Substitutions in a minibinder designed against ribosomal protein bL21

A threonine, with a hydroxyl for hydrogen bonding and a methyl for packing, lies on a strand of the target, bacterial large ribosomal subunit protein bL21. Around it are valines, leucines and several charged side chains. The binder is a helical protein of 91 residues. All structures here are computed, and every effect on binding is a prediction drawn from them rather than a measurement.

Target sequence: MRAVVTVKGMQFTVEPNDIIDVPYDRKLTEGETVTLDNVLLLEKDDKTIVGEPTVKGARVIAAVKGTIRGEKVIAFKKKRRTGYKRKIGHRQSYSRLEIIEIKG

Starting binder sequence: SKLNQWIIRARNIIINNLRQVLIQPHRHKMFLEIAIKALDLIVKYVPKLIRIKRRIERLAKKKRLGPKDMREIDRIVEEVEEVVEEVKANQ

Backbone model:
């Protein structure tokens, strides 16, 4: 029903039909299906299964919907200072996934 | 230690789900329910989290969250971080 997965060090809580934006991965090709197997927590039939560190046999099947670009990366340096007069406008790219199914 | 790793893994799930409420408040019930389930894994080892769990449960029962509730979630994130750091320091 619900799962917590890790993709490239970021956590996502998902259920079927969700749209999530994960860090860009050029291997994720629009129109293809990907399996996310780093499942940290699986909620099934009101029971919670927690991985040590991952839940064995659990995986999330997702459809790759495409690539999108974000704008927010510029503003987040902890000290609000880069030492540069001008930080190159770095736009973070994301791979958009639609969650099809959670297995486990 | 294994217990310490268990607490850290649960803490990470709790914090990340609470932060998702700040980003997607219309889906707060899902994120808060996952946070509550992760809290349930460790409250017996970290009793100070019991009051925090109850605050999250009250928020999860609300149909909608307002600005005051969002500030409460920010505060809860800080409190969870502080409580877990205290437990680590005592080990």
């Amino acid at each position: 029903m619900r799962a917590v997965v890790t993709v490239k060090g970021m956590q996502f809580t998902v259920e079927p039909n969700d749209i999530i934006d994960v860090p860009y991965d050029r291997k994720l090709t629009e129109g293809e299906t990907v399996t996310l197997d780093n499942v940290l927590l699986l909620e099934k039939d009101d029971k919670t299964i927690v991985g040590e560190p991952t839940v064995k046999g659990a995986r999330v099947i997702a459809a790759v919907k495409g690539t999108i670009r974000g704008e927010k990366v510029i503003a987040f340096k902890k000290k609000r200072r880069t030492g540069y007069k001008r930080k190159i406008g770095h736009r973070q790219s994301y791979s958009r996934l639609e969650i099809i199914e959670i297995k486990g | 230690s294994k217990l310490n790793q268990w607490i850290i893994r649960a803490r990470n799930i709790i914090i990340n789900n609470l932060r998702q409420v700040l980003i997607q408040p219309h889906r707060h019930k899902m994120f808060l329910e996952i946070a509550i389930k992760a809290l349930d894994l460790i409250v017996k080892y970290v009793p100070k989290l019991i009051r925090i769990k109850r605050r999250i449960e009250r928020l999860a029962k609300k149909k909608r969250l307002g600005p005051k509730d969002m500030r409460e979630i920010d505060r809860i994130v800080e409190e969870v971080e502080e409580v877990v750091e205290e437990v680590k320091a005592n080990q």

The binder meets the target mainly through its first two helices. Every substitution is in the binder, and each variant is compared with the current lead, initially the starting design.

Under Arg9 to Glu and Phe31 to Leu, predicted binding is far worse, with no reliable docked arrangement. In the lead, Arg9 of the first helix lies against target Pro53, and Phe31 of the second against target Thr13. Glutamate near target Glu52 may be repelled, but the two effects cannot be separated.

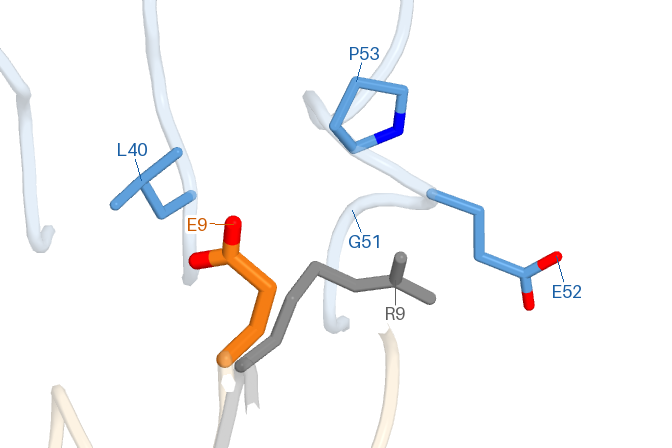
Arg9 to Glu, overlaid on the earlier pose near target Gly51, Glu52 and Pro53, with the old side chain gray, the new one orange and target residues blue. Here and below, any dashes link polar atoms that lie close in one sampled model; a bond that most other predictions lack is treated as absent in the text.

Phe31 to Val alone brings a predicted gain. Valine only grazes target Thr13, but binder Arg9 now reaches target Glu52, and binder Ile13 packs on target Val4 and makes a backbone hydrogen bond to target Gln11. Binder Arg27 loses its salt bridge to target Glu15, and binder Leu41 leaves target Val50. Removing the ring may let the first helix settle closer. This variant becomes the current lead.

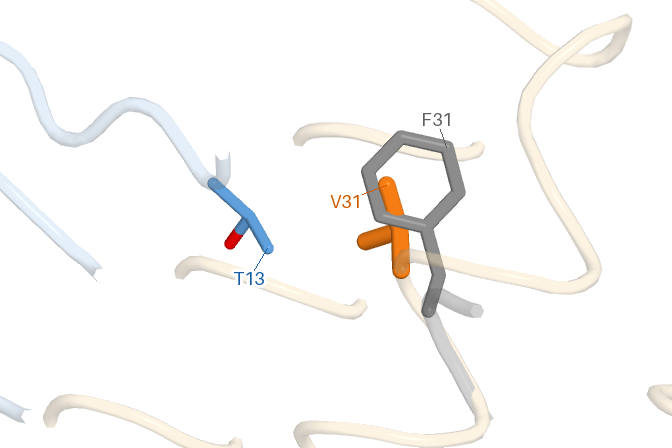
Phe31 to Val beside target Thr13.

With Arg11 to Leu in the first helix and Asp74 to Glu in the fourth, modeled engagement of the target intensifies. Neither position touches the target steadily, and binder Gln20 loses a hydrogen bond to target Thr13, so the contacts do not explain the gain. Both substitutions pass into the current lead.

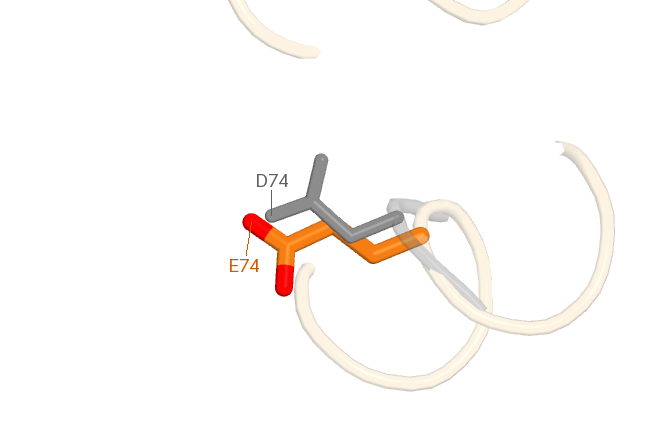
Asp74 to Glu, with no target residue close enough to draw.

Predicted binding with Arg27 to Lys and Leu41 to Glu holds, and the lead stays. In the loop after the first helix, lysine keeps the salt bridge to target Asp18 but not arginine's hydrogen bond to the target Thr13 backbone. In the second helix, glutamate retains leucine's packing on target Thr48 and adds target Val50, which binder Ala10 no longer touches.

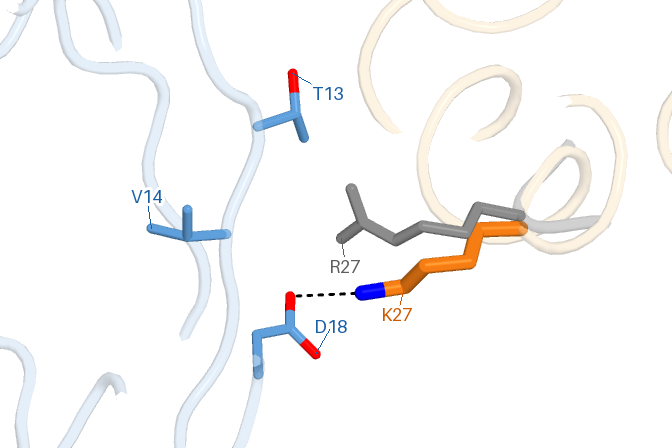
Arg27 to Lys near target Thr13, Val14 and Asp18.

Where Ile76 to Leu is made, computed affinity is preserved. Neither isomer at this fourth-helix position makes steady target contact, and the lead is retained.

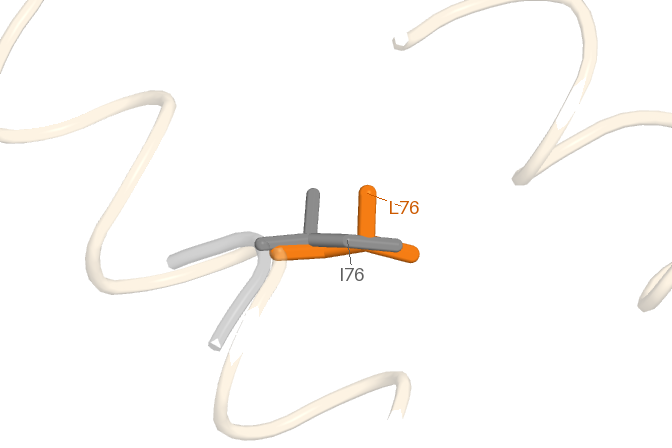
Ile76 to Leu, with no target residue within drawing range.

Under Asn17 to His and Glu33 to Gln, binding is predicted to be much worse, and no convincing complex forms. In the lead, Asn17 of the first helix hydrogen-bonds to target Gln11 and Thr13, while Glu33 of the second forms a salt bridge with target Arg2. A ring may not fit where the small amide does, and glutamine lacks the charge; either could be responsible.

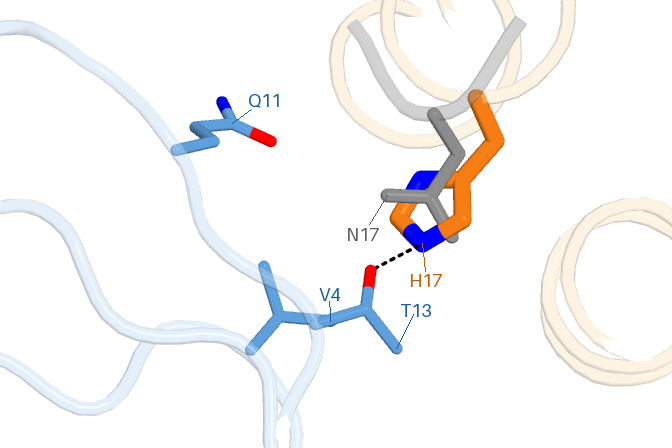
Asn17 to His near target Val4, Gln11 and Thr13.

Lys44 to Pro makes no appreciable predicted difference and is not adopted. Proline can disrupt a helix, but this second-helix position has no steady target contact with either residue.

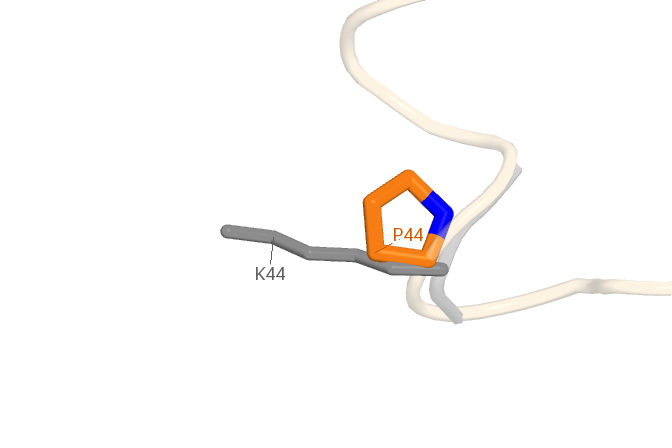
Lys44 to Pro, with no target residue near enough to show.

In the variant with Arg9 to Gln and Glu33 to Asp, modeled engagement persists essentially unchanged. Glutamine gives up packing on target Glu52, stays on Pro53, and hydrogen-bonds to the target backbone at Gly51 and Pro53. Aspartate keeps the salt bridge to target Arg2, though it sits near the like charge of target Glu43. Binder Leu41 regains target Val50. The lead stays, and a positive charge at position 9 appears dispensable.

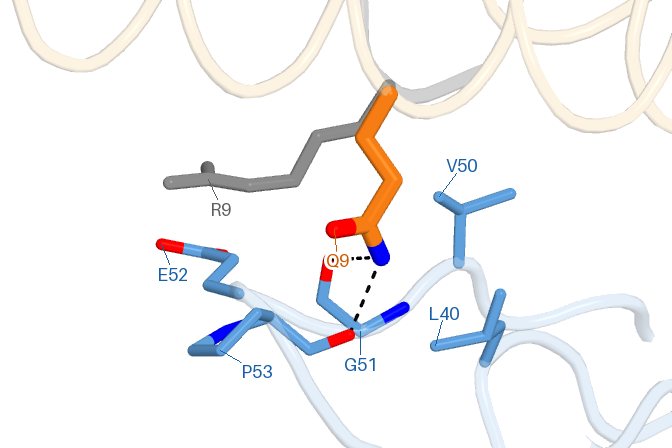
Arg9 to Gln beside target Val50, Gly51, Glu52 and Pro53.

Predicted binding with Ala10 to Tyr and Met30 to Gln worsens sharply, leaving no dependable pose. In the lead, Ala10 of the first helix sits against target Val50, and Met30 of the second spreads over target Arg2, Thr13, Val14 and Glu15. Tyrosine may be too large for its space, or glutamine too polar for methionine's role.

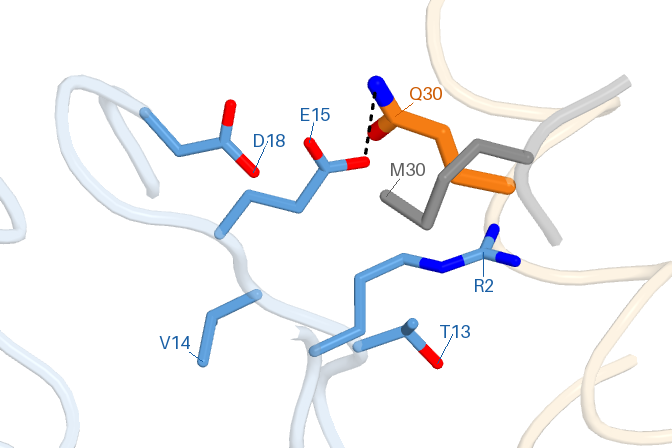
Met30 to Gln near target Arg2, Thr13, Val14 and Glu15.

Where Asn16 to Asp and Asn17 to Lys are made, computed affinity falls steeply and the placement of the binder becomes uncertain. The lead's Asn16 packs on target Gln11, next to the hydrogen bonds from Asn17. Lysine is longer than asparagine and cannot accept a hydrogen bond through its side chain, a plausible cause, although the aspartate may contribute.

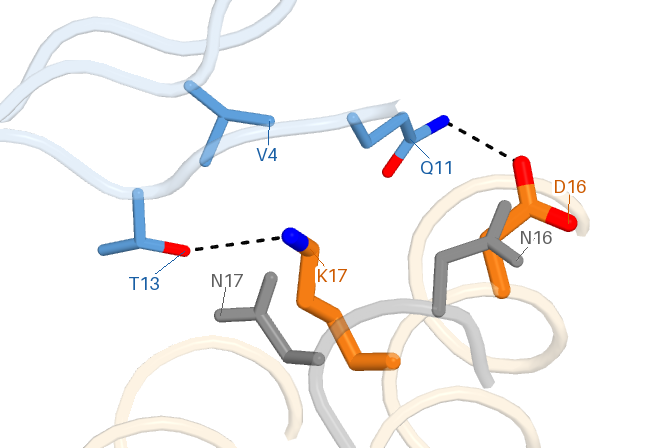
Asn16 to Asp and Asn17 to Lys near target Val4, Gln11 and Thr13.

Under Asn16 to Glu and Val31 to Thr, predicted binding is largely unaffected, so the lead stands. Glutamate still packs on target Gln11, and threonine, similar in shape to valine, still just brushes target Thr13. Position 16 thus seems to tolerate a negative charge, which shifts suspicion in the previous variant toward Lys17.

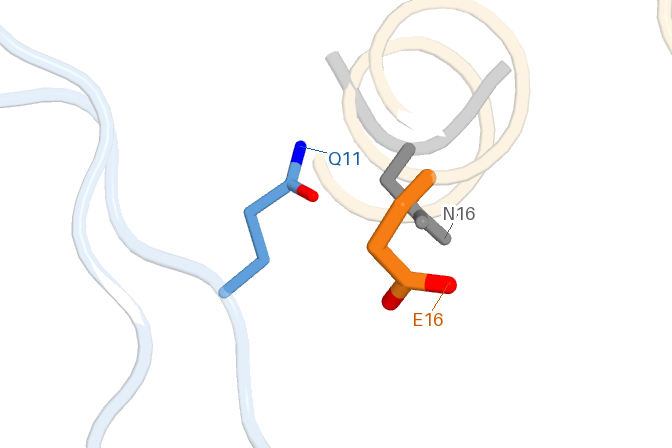
Asn16 to Glu beside target Gln11.

Arg9 to Val with Leu41 to Phe brings a large predicted loss. Valine keeps target Pro53 but not Glu52, while phenylalanine covers target Val50 as well as Thr48. Binder Ala10 leaves target Val50, and binder Ile13 loses both its packing on target Val4 and its hydrogen bond to target Gln11. The first helix seems to be displaced, though this variant cannot show by which substitution.

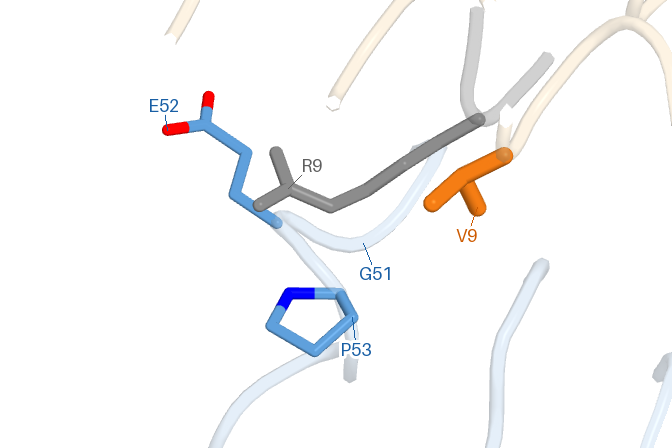
Arg9 to Val near target Gly51, Glu52 and Pro53.

For Ile56 to Val, modeled engagement remains about level. This third-helix position lacks steady target contact before and after, and the lead is kept.

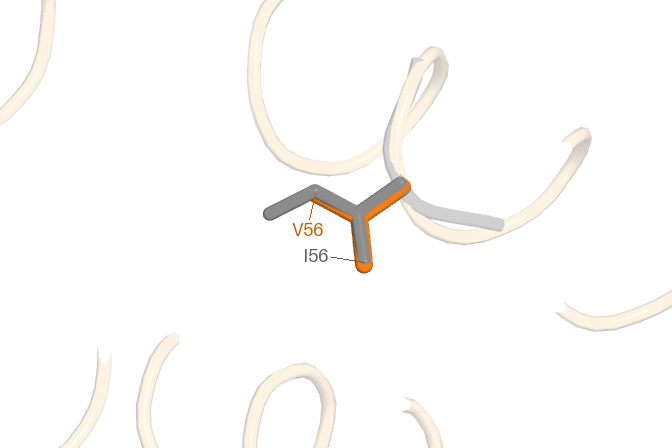
Ile56 to Val, with no target residue close enough to draw.

Predicted binding with Met30 to Val holds, without displacing the lead. Valine touches only target Arg2, giving up Thr13, Val14 and Glu15, and binder Trp6 loses its hydrogen bond to the target Val50 backbone. Methionine's reach therefore seems unnecessary. The earlier loss with Tyr10 and Gln30 more likely reflects tyrosine's bulk or glutamine's polarity.

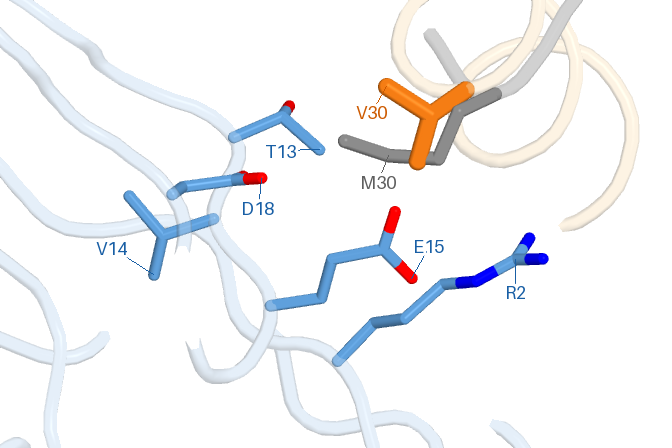
Met30 to Val near target Arg2, Thr13, Val14 and Glu15.

Where Leu41 to Phe is made alone, computed affinity drops markedly, so it could account for the loss seen alongside Val9. The ring again packs on target Thr48 and Val50, while binder Ala10 and the Trp6 hydrogen bond both disengage from Val50. Binder Gln20 gains a hydrogen bond to target Thr13, and binder Lys37 moves from the like charge of target Arg2, without rescuing the variant. Since flexible glutamate is tolerated here, the rigid ring may crowd the interface.

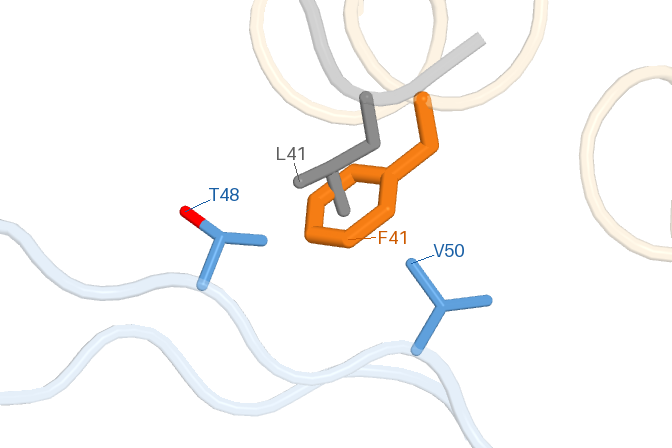
Leu41 to Phe beside target Thr48 and Val50.

Under Arg27 to His, predicted binding is about the same, and the lead remains. Histidine scarcely reaches target Asp18, giving up that salt bridge and the hydrogen bond to the target Thr13 backbone. Binder Ala10 and the Trp6 hydrogen bond again leave target Val50, so those losses alone do not explain the result with Phe41.

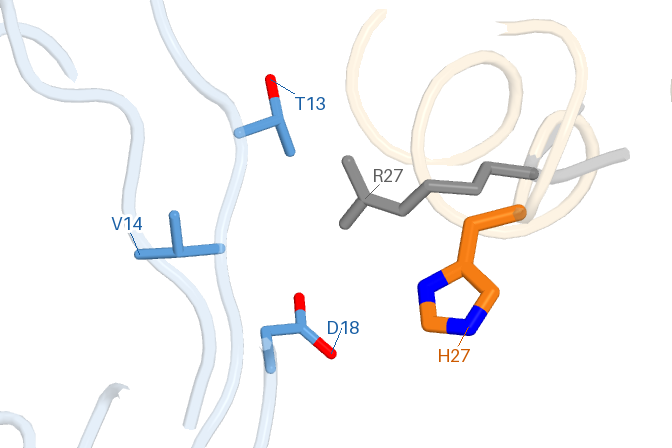
Arg27 to His near target Thr13, Val14 and Asp18.

Ile13 to Arg with Asn16 to Gln produces a large predicted loss, with no trustworthy binding geometry. The lead's Ile13, in the first helix, packs among target Val4, Leu40 and Leu41, a nonpolar patch poorly suited to a charge. Position 16, against target Gln11, accepts the similarly sized glutamate, so arginine is the likelier cause, though it is not tested alone.

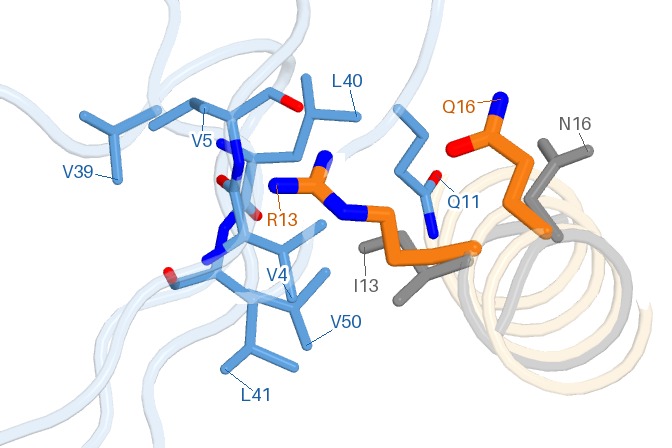
Ile13 to Arg and Asn16 to Gln, overlaid on the earlier pose near target Val4, Gln11, Leu40 and Leu41.

With Ala38 to Met, modeled engagement wanes severely. Alanine in the second helix only skims target Leu41, whereas methionine packs against it. Binder Ile13 loses target Val4, and binder Ala10 and the Trp6 hydrogen bond leave target Val50. The longer side chain probably props the first helix away from the target.

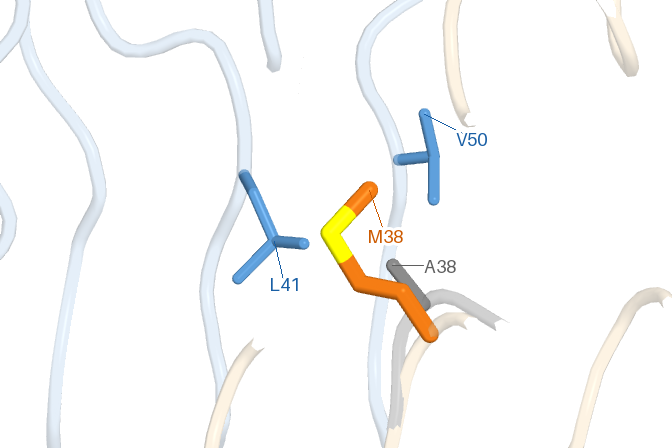
Ala38 to Met beside target Leu41 and Val50.

The best design overall carries Arg11 to Leu, Phe31 to Val and Asp74 to Glu. It is predicted to bind far better than the starting design, with a confidently modeled interface.

Final binder sequence: SKLNQWIIRALNIIINNLRQVLIQPHRHKMVLEIAIKALDLIVKYVPKLIRIKRRIERLAKKKRLGPKDMREIERIVEEVEEVVEEVKANQ

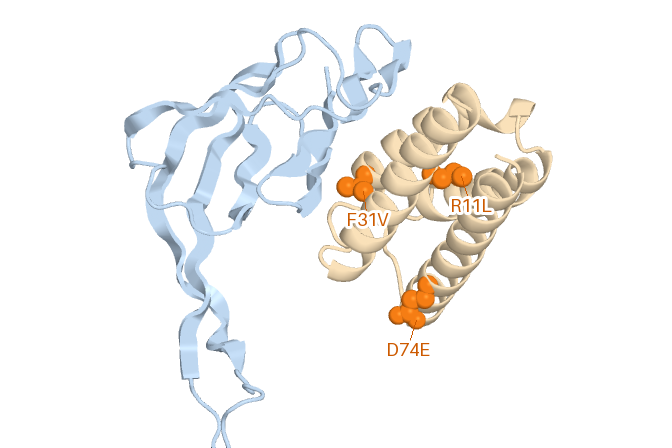
The final complex, with the target pale blue, the binder pale orange and side chains that differ from the start as orange spheres.

For this target, the predictions favor a close-lying first helix, with nonpolar Ile13 on target Val4, Leu40 and Leu41, and the small amide of Asn17 bonding to target Gln11 and Thr13. Binder Trp6 and Ala10 cover target Val50. On the second helix, an acid at position 33 pairs with target Arg2, Ile34 packs across the target strands, and Lys37 pairs with target Glu43. The roles of Trp6, Ile34 and Lys37 rest on modeled contacts alone.

The predictions also favor compact side chains at binder positions 31 and 38, with valine preferred to phenylalanine at 31, and they allow some variety at 9, 16, 27 and 30. The clearest things to avoid are phenylalanine at 41 and methionine at 38, each of which adds local contact yet weakens predicted binding. On the less direct evidence of paired substitutions, they also disfavor an acid at 9, bulk at 10, charge at 13, replacement of Asn17 and loss of the charge at 33.